The target, a Sel1 repeat family protein from Pseudomonas: MANGMNMGAAIRAGQERKQVMQGCMYSLGWTTDKHATTTLTPASTKAKTQGEEFFEIALADAEAGDPKMQTRVATAYMEGKDAPKDLQEAIRWLDKASAQGYSEASFQLAYIYSGRVDPQYADTQMMLLSIQKAAEQGEGMAQSMLGSMYYSGSNGLPQDTGKAIEWYKKACGNNDANGFLGMGTLYALGHGLKKDPIQAHRFFTKSEELGNPEAAEYRKMLEEHMTEAQIREANGL

The starting design, a 76-residue minibinder: MILRIALLLLSIKLENSDDEEEVEEFAKEIIEIIVKYYEDNDDDDDDKRIWWLDISLSSYIKVLIREKFDDDDDDD

Structure prediction before any mutation:
């Protein structure tokens, strides 16, 4: 930790605004500048925000190879708050973290190529490749997205309900709320699975518990076609 | 809720149209309205969740339309 004179103490001494000159109190043995204290404010110096300081620390760790910090640095370039907005720089850092197997970095690449950060970066083929990589690396949201794409045959993938089930199950294994929504939908419709409204209801309930409020809407629509006994069974009653 | 209302409108459109392309265009409009609603009203800055919502809802609706127009016996 910081001793009285560690990095934190040095910063606080700077914030106490070490004045170079003031009226004189010279019972101390300090040096010659007795009265002509000139407070020099560097014309171009601007105080950094706390976020900018964290960015500089993250950048040093990212340069040392830390994939989590490489992803954090890239996020700062994507947002343009604690660093100037620069998607090319963000992609460079994300590529490094993704190459190390860091699934969040692969998912952030997919997000950039979705065009939602900047439409000029939209690229469906690169987005799909990045989603596939993130899903293989264990990113639950990428797994559920890939499941949805196979379910509908979208974004360049063929329609394949079997593959949709495989990816939704992996997402469920990662407690991704969207994987449970996907499985619930398949049970509700009997697509690739035997139609089972009680199981669909349970999967929708779990999806909502994990933070997907849309699952409650699907569950309510499903309940319009269930008996009260079925609903009680789905709720463990 | 906006999702249930939007899906009800889609259900009505499916019942009243024989034109798959017309229904697909209507569905695109519905999806855009839902996504924009959540973008405008989501206090959380998690844009990736909204992106997932777009993909998931688009996927669900696409399958519903396909079942209507590809098979007369689309549910048991």
């Amino acid at each position: 930790m910081a001793n009285g004179m560690n990095m934190g103490a040095a910063i606080r001494a700077g914030q106490e605004r070490k004045q170079v000159m003031q009226g004189c109190m010279y019972s101390l043995g300090w040096t010659t500048d007795k009265h002509a204290t000139t407070t020099l404010t560097p014309a171009s110096t601007k105080a950094k925000t706390q976020g900018e300081e964290f960015f500089e620390i993250a950048l040093a760790d990212a340069e040392a190879g830390d994939p989590k910090m490489q992803t954090r640095v890239a996020t700062a370039y994507m947002e343009g708050k604690d660093a100037p907005k620069d998607l090319q720089e963000a992609i460079r850092w994300l590529d490094k973290a993704s190459a190390q197997g860091y699934s969040e970095a692969s998912f952030q690449l997919a997000y950039i190529y979705s065009g939602r950060v900047d439409p000029q970066y939209a690229d469906t083929q690169m987005m799909l490749l990045s989603i596939q990589k993130a899903a293989e690396q264990g990113e639950g949201m990428a797994q559920s997205m890939l499941g949805s794409m196979y379910y509908s045959g979208s974004n360049g993938l063929p329609q394949d309900t079997g593959k949709a089930i495989e990816w939704y199950k992996k997402a469920c294994g990662n407690n991704d709320a969207n994987g449970f929504l996907g499985m619930g939908t398949l049970y509700a419709l009997g697509h690739g699975l035997k139609k089972d409204p009680i199981q669909a209801h349970r999967f929708f309930t779990k999806s909502e518990e994990l933070g997907n409020p849309e699952a409650a809407e699907y569950r309510k629509m499903l309940e319009e076609h269930m008996t009260e006994a079925q609903i009680r069974e789905a709720n463990g009653l | 809720m906006i999702l249930r209302i939007a899906l009800l409108l889609l259900s009505i459109k499916l019942e009243n149209s024989d034109d798959e392309e017309e229904v697909e265009e209507f569905a695109k409009e519905i999806i855009e309205i839902i996504v924009k609603y959540y973008e405008d009203n989501d206090d959380d800055d998690d844009d990736k969740r909204i992106w997932w919502l777009d993909i998931s809802l688009s996927s669900y609706i696409k399958v519903l339309i396909r079942e209507k127009f590809d098979d007369d016996d689309d549910d048991d």

The site was a largely helical surface. The binder's third helix ran from the target's Phe107, Tyr111 and Arg116, past Met141 and Met145, to Ser152 and His191. Its first helix lay against the target's Glu214, Glu217 and Met221. In the text below, residues numbered above 100 belong to the target, and the rest to the binder.

All structures, and all verdicts on whether binding rose, fell or held, came from computation rather than measurement. Each design was built on and compared with the best so far, called the parent sequence.

## Design 1: position 66

The first design put glutamate in place of Arg66, which had hydrogen-bonded to the backbone of Ser152. Computed binding stayed about level, so the parent sequence stood. Glu66 only brushed Gln159, suggesting that the lost bond was dispensable.

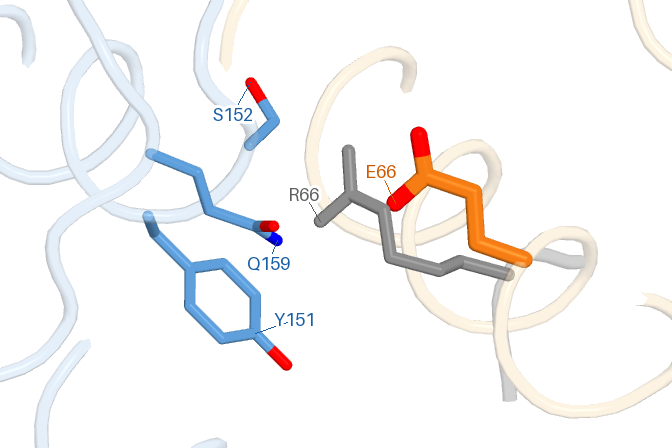
Glutamate in place of Arg66 near Tyr151, Ser152 and Gln159, with the old side chain gray, the new one orange and target residues blue. The close-ups each come from a single predicted structure, whose polar contacts are dashed; a bond that most other predictions lack is treated as absent in the text.

## Design 2: position 52

Glutamine went in place of Trp52, which had rested against Met141, Met145, Asn178 and Leu181 and hydrogen-bonded to Ser144. The modelled interaction got stronger, and this became the parent sequence.

Gln52 gave up Leu181 but kept the other contacts, adding hydrogen bonds to Asp176 and Asn178. An amide can both donate and accept hydrogen bonds, which probably suited this partly polar pocket better than a large ring.

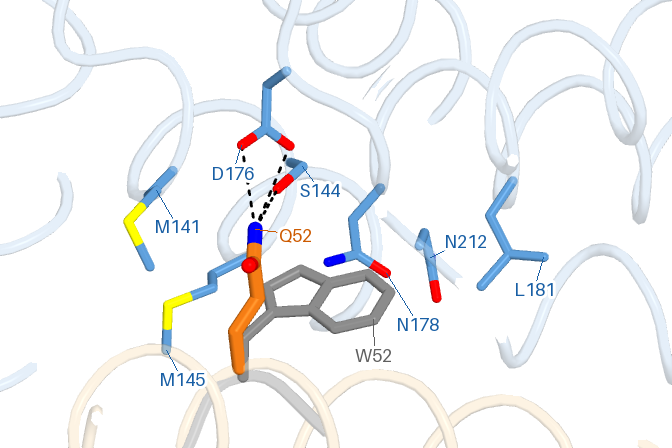
Glutamine in place of Trp52, among Met141, Ser144, Met145, Asp176 and Asn178.

## Design 3: position 50

Here alanine stood in place of Ile50, a residue that only grazed Arg116. The substitution was predicted to weaken binding and was dropped. Ala50 grazed Arg116 too, so its own contacts explained little. Isoleucine's nonpolar bulk may have supported the binder's fold.

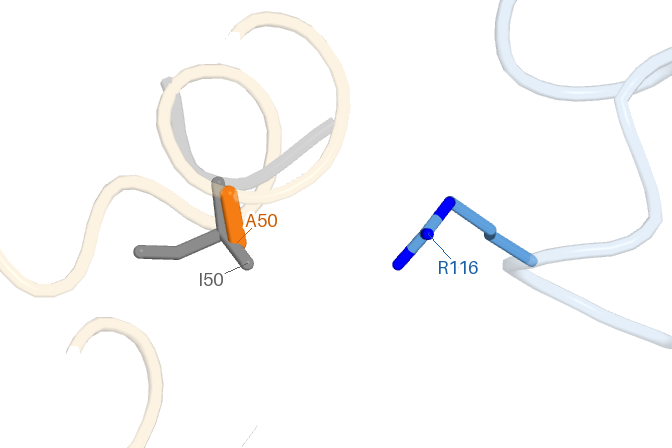
Alanine in place of Ile50, beside Arg116.

## Design 4: position 1

Serine was tried in place of Met1, which had made faint contact with Glu217. The score could hardly separate this design from the parent sequence, which was kept. Ser1 hydrogen-bonded to Glu217 and Asp47 gained bonds to Tyr111 and Arg116, but Arg4 lost its salt bridge to Glu217. The changes may have cancelled out.

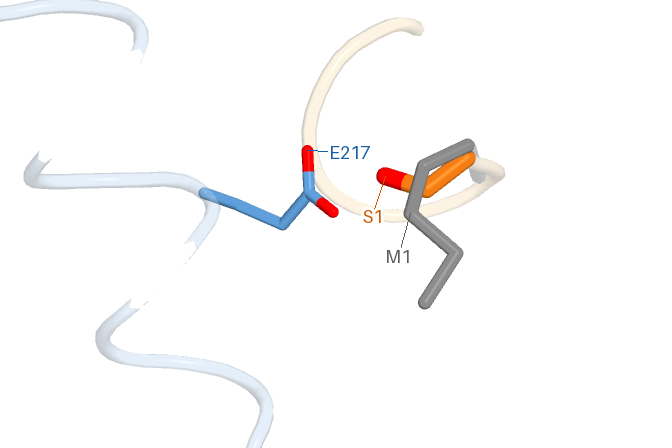
Serine in place of Met1, beside Glu217.

## Design 5: position 67

This design had phenylalanine in place of Glu67, a hydrogen-bond partner of His191. Computed binding went down, and the glutamate stayed. Phe67 leaned on His191 but could not replace that bond, and Ser59 lost its bond to Ser152. A polar partner seemed to suit the histidine better.

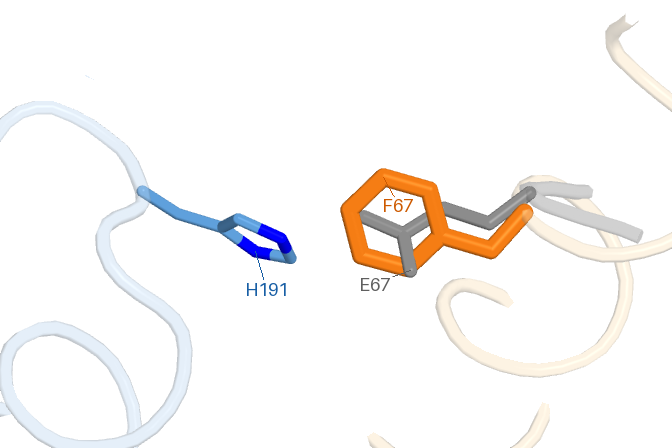
Phenylalanine in place of Glu67, beside His191.

## Design 6: positions 48, 49, 50 and 66

Serine went in place of Lys48, tyrosine in place of Arg49, threonine in place of Ile50 and lysine in place of Arg66. Lys48 had lain along Phe107 and Tyr111 and bonded to Gln108, while Arg49 had formed a salt bridge with Glu214. Ile50 had skimmed Arg116, and Arg66 had bonded to Ser152's backbone.

By the model, the result was less likely to bind, and it was set aside. Tyr49, Thr50 and Lys66 hydrogen-bonded to Glu214, Arg116 and Gln159 respectively. However, Ser48 missed Gln108, the salt bridge disappeared, and Gln52 lost its bonds to Ser144 and Asp176. Those losses may have outweighed the gains, though no single substitution could be blamed.

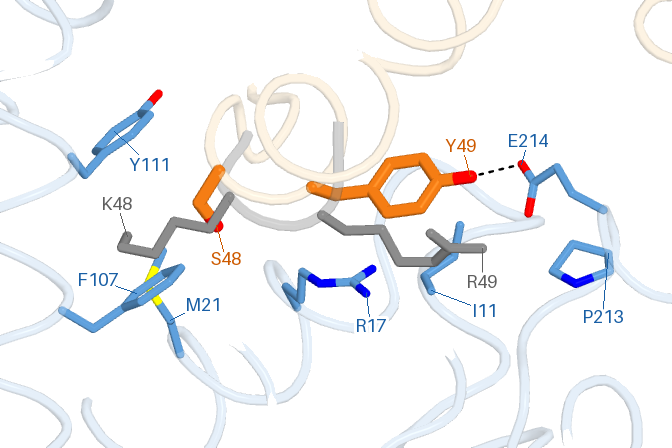
Serine in place of Lys48 and tyrosine in place of Arg49, with Phe107, Tyr111, Pro213 and Glu214.

## Design 7: positions 3, 39, 49 and 53

The next design combined phenylalanine in place of Leu3, tyrosine in place of Glu39, lysine in place of Arg49 and valine in place of Leu53. Leu3 had touched Glu214, Glu217 and Tyr218, and Leu53 had touched Glu214. Glu39 and Arg49 had made salt bridges to Arg116 and Glu214 respectively.

It was inferior by the score and went no further. Phe3 kept leucine's neighbors, but Val53 scarcely reached Glu214, and both salt bridges vanished, as did that between Asp54 and Arg116. Poorer charge pairing was a plausible cause, even though Asp47 picked up Arg116.

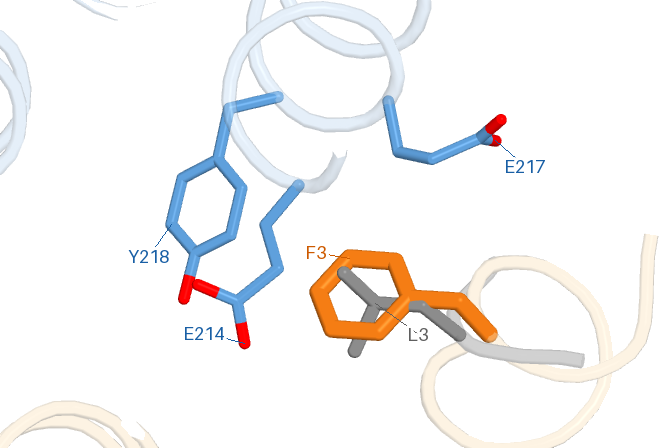
Phenylalanine in place of Leu3, near Glu214, Glu217 and Tyr218.

## Design 8: position 45

Lysine went in place of Asp45, a loop residue with no lasting target contact. Computed binding went up, making this the new parent sequence.

Lys45 did not engage the target either, so the effect was presumably indirect. Asp47 gained a hydrogen bond to Tyr111 and a salt bridge to Arg116, while Glu39 lost its bridge to Arg116. The lysine interrupted a run of aspartates, and may have eased repulsion within the binder.

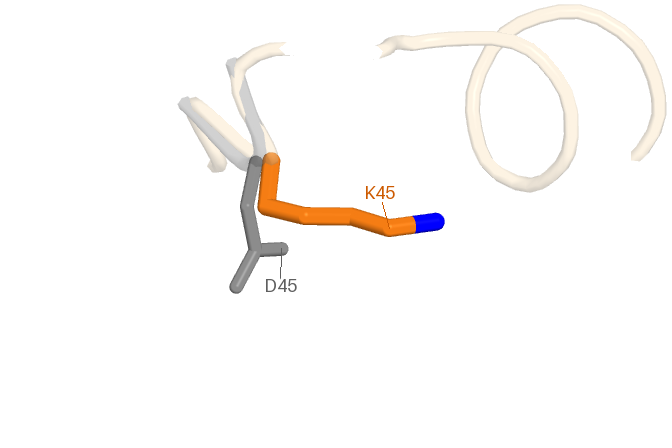
Lysine in place of Asp45, with no target residue close enough to be drawn.

## Design 9: position 38

Arginine was tried in place of Tyr38, which had rested on Glu214. The modelled interaction was essentially unchanged, as was the parent sequence. Arg38 touched Pro213 and formed a salt bridge with Glu214, perhaps only making up for the lost ring contact.

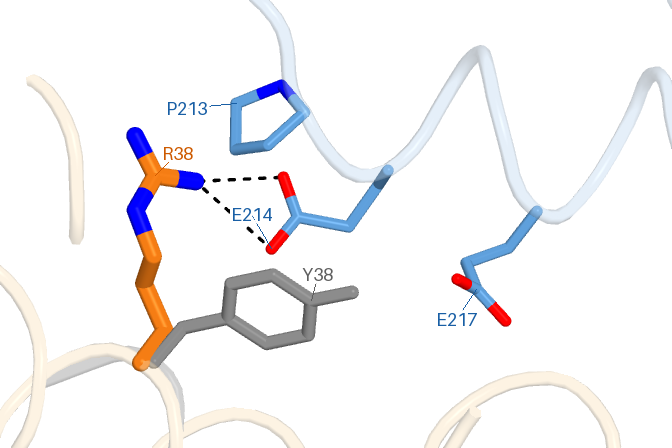
Arginine in place of Tyr38, near Pro213, Glu214 and Glu217.

## Design 10: position 50

This time aspartate stood in place of Ile50, at the fringe of Arg116. Computed binding fell sharply, and isoleucine was retained.

Asp50 made no salt bridge with Arg116. Asp54 gained one, but Asp47 lost its hold on both Tyr111 and Arg116. As with alanine, removing nonpolar bulk may have unsettled the helix, and another negative charge among aspartates could have compounded that.

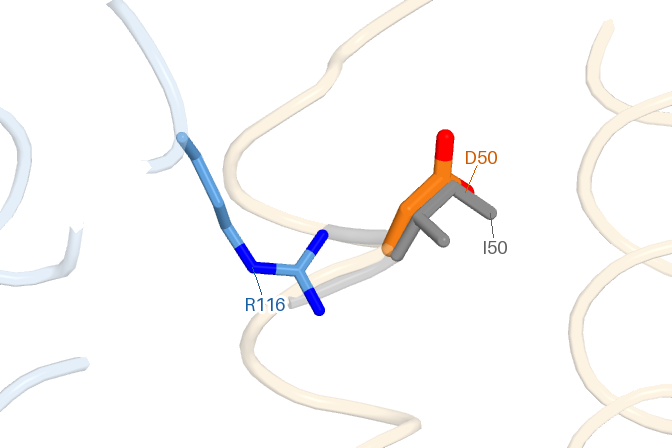
Aspartate in place of Ile50, beside Arg116.

## Design 11: position 47

Proline went in place of Asp47, which had bonded to Tyr111 and paired with Arg116. Predicted binding held roughly steady, and the substitution was not adopted. Pro47 still touched Tyr111, while Asp54 took over the salt bridge. Proline is often tolerated at the start of a helix, and Arg116 apparently accepted either acidic partner.

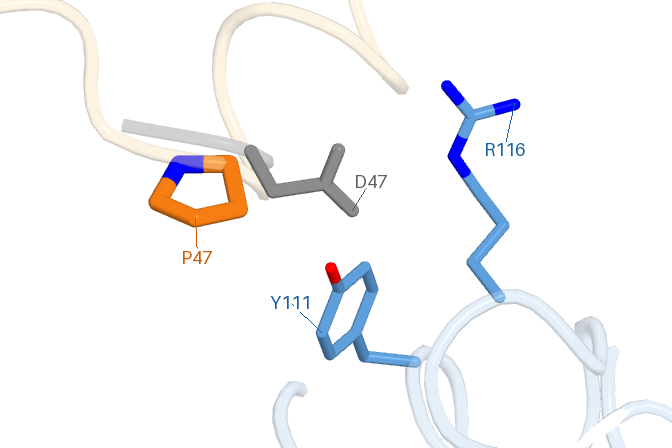
Proline in place of Asp47, with Tyr111 and Arg116.

## Design 12: positions 3, 55, 57 and 66

This design had glycine in place of Leu3, proline in place of Ile55, arginine in place of Leu57 and histidine in place of Arg66. Leu3 had nestled against Glu214, Glu217 and Tyr218, and Ile55 against Met145. Leu57 had just reached Tyr218, and Arg66 had bonded to Ser152 and Gln159.

The design was far inferior by the score and was discarded. It could not be placed reliably on the target, leaving no contacts to interpret. A mid-helix proline was one suspect, since it breaks backbone hydrogen bonding, but it was not tested alone.

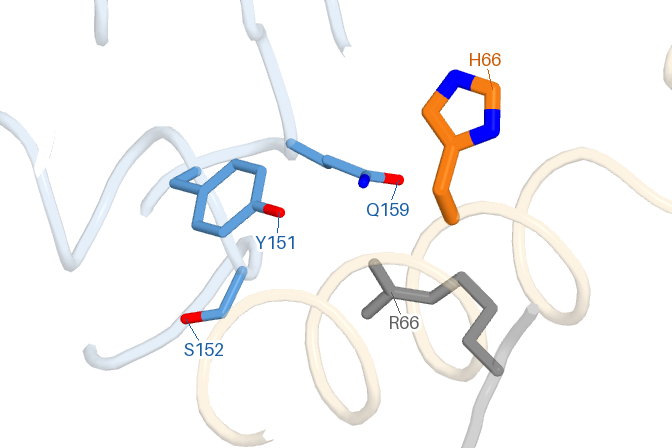
Histidine in place of Arg66 near Tyr151, Ser152 and Gln159, with the variant laid onto the parent sequence's pose.

## Design 13: positions 57, 59, 64 and 66

Glycine went in place of Leu57, glutamate in place of both Ser59 and Arg66, and isoleucine in place of Leu64. The leucines had lightly touched Tyr218 and Leu189 respectively. Ser59 had bonded to Ser148 and Ser152, and Arg66 to Ser152 and Gln159.

The set was predicted to weaken binding greatly and was abandoned. No trustworthy binding position emerged. Glu66 alone had been tolerated earlier, which pointed toward the others: glycine may have loosened the helix, or Glu59 may have crowded the target's serines.

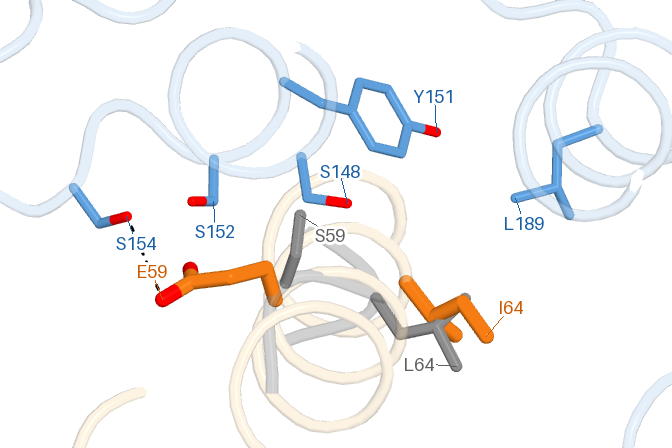
Glutamate in place of Ser59 and isoleucine in place of Leu64, with Ser148, Ser152 and Leu189.

## Design 14: position 59

Alanine stood in place of Ser59, which had hydrogen-bonded to Ser152 and the backbone of Ser148. By the model, it was about as likely to bind, so the parent sequence remained. Ala59 lost the bonds but still sat against Ser148, suggesting that small size mattered more than the hydroxyl.

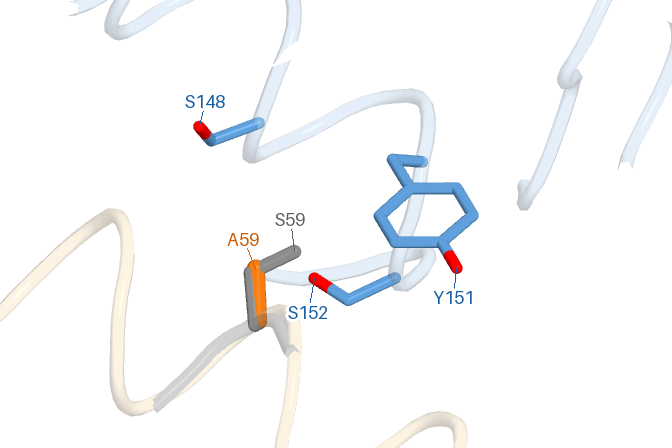
Alanine in place of Ser59, near Ser148, Tyr151 and Ser152.

## Design 15: positions 1, 8, 38 and 54

This design put glycine in place of Met1, lysine in place of Leu8, arginine in place of Tyr38 and glutamate in place of Asp54. Met1's backbone had bonded to Glu217, and Leu8 had lacked a consistent partner. Tyr38 had rested on Glu214, and Asp54 had hardly reached Arg116.

The modelled interaction grew stronger, and the whole set entered the parent sequence. Gly1 only brushed Glu217, but salt bridges joined Lys8 to Glu224, Arg38 to Glu214 and the longer Glu54 to Arg116. Better charge matching probably helped, although Arg38 alone had made little difference and the credit could not be divided.

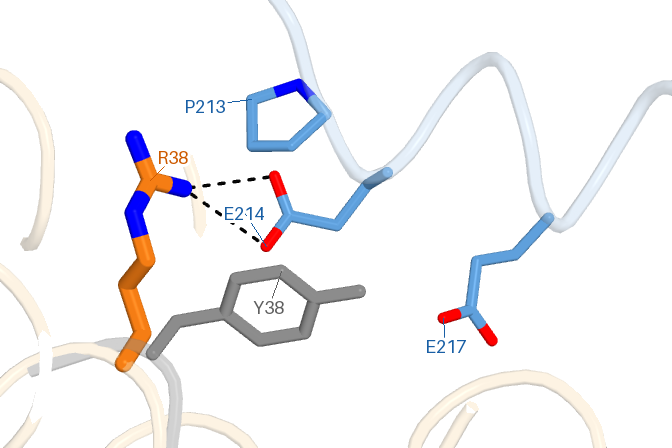
Arginine in place of Tyr38, with Pro213, Glu214 and Glu217.

## Design 16: positions 1, 3, 7 and 52

Alanine went in place of Gly1, isoleucine in place of Leu3, glutamate in place of Leu7 and arginine in place of Gln52. Gly1 had grazed Glu217, Leu3 had met Glu214, Glu217 and Tyr218, and Leu7 had covered Tyr218 and Met221. Gln52 had bonded to Ser144, Asp176 and Asn178.

Computed binding dropped steeply, and none was kept. Ala1's backbone bonded to Glu217 and Ile3 preserved leucine's contacts, but Glu7 lost Tyr218 and Lys8 lost Glu224. Arg52 traded glutamine's hydrogen bonds for a salt bridge to Asp176. That trade, or an acid near the target's glutamates, could have been responsible.

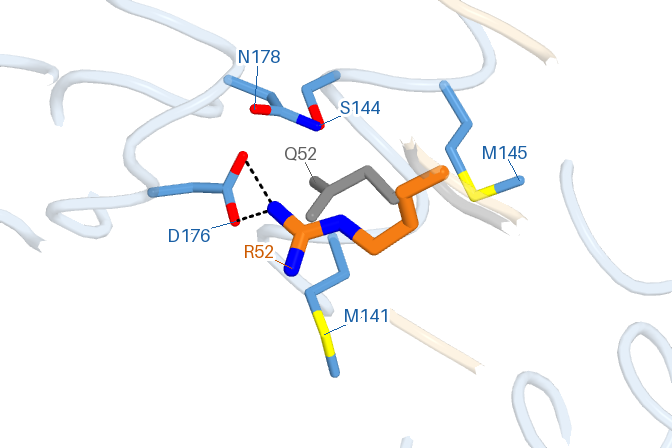
Arginine in place of Gln52, among Met141, Ser144, Met145, Asp176 and Asn178.

## Design 17: positions 51, 52, 55 and 59

Here phenylalanine stood in place of Trp51, lysine in place of Gln52, threonine in place of Ile55 and tyrosine in place of Ser59. Trp51 had filled a pocket including Phe107, Ala110, Tyr111, Met127 and Met145. Gln52 had bonded to Ser144, Asp176 and Asn178, Ile55 had touched Met145, and Ser59 had bonded to Ser148.

The modelled interaction became much weaker, so the parent sequence stood. The binder shifted on the target. Phe51 missed Ala110 and Met127, Lys52 kept only Met141, and Thr55 stayed on Met145. Tyr59 reached further, to Met149, Ser154 and Asn155, and its bulk may have displaced a helix that was already less well anchored.

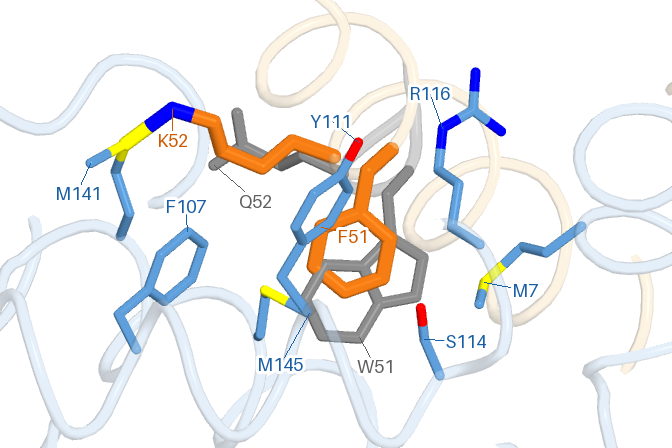
Phenylalanine in place of Trp51 and lysine in place of Gln52, with Phe107, Tyr111, Arg116, Met141 and Met145.

## The resulting binder

The best overall was design 15: GILRIALKLLSIKLENSDDEEEVEEFAKEIIEIIVKYREDNDDDKDDKRIWQLEISLSSYIKVLIREKFDDDDDDD

It carried Gly1, Lys8, Arg38, Lys45, Gln52 and Glu54. It was far superior to the start by the score, with a confidently predicted interface.

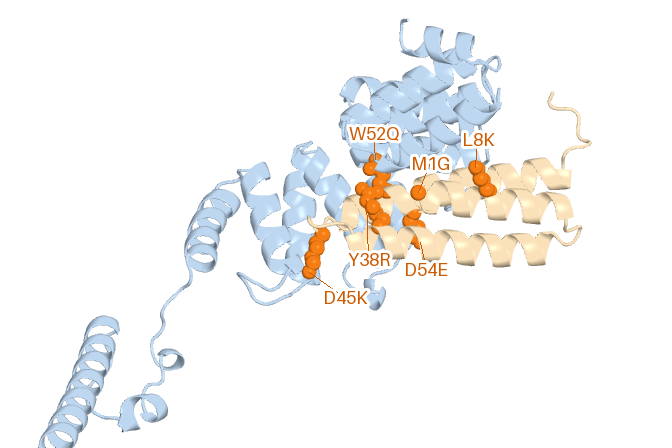
The final complex, with the target pale blue, the binder pale orange and side chains that differ from the start as orange spheres.

The predictions favored an intact third helix, with tryptophan at 51 in the pocket by Phe107 and Tyr111, and glutamine at 52 bonding to Ser144, Asp176 and Asn178. They also favored isoleucine at 50, a small residue at 59 and glutamate at 67 for His191. Leu3, Leu7, Ile55, Tyr60 and Val63 supplied further nonpolar contact, though none was varied alone.

Around that core, the model preferred matched charges: acid toward Arg116, basic residues toward Glu214 and Glu224, and lysine over aspartate in the loop at 45. Positions 1, 47 and 66 tolerated change. The predictions argued against alanine or aspartate at 50 and phenylalanine at 67. On evidence from combined substitutions only, they also discouraged a positive charge at 52, bulk at 59, and proline or glycine midway along the third helix.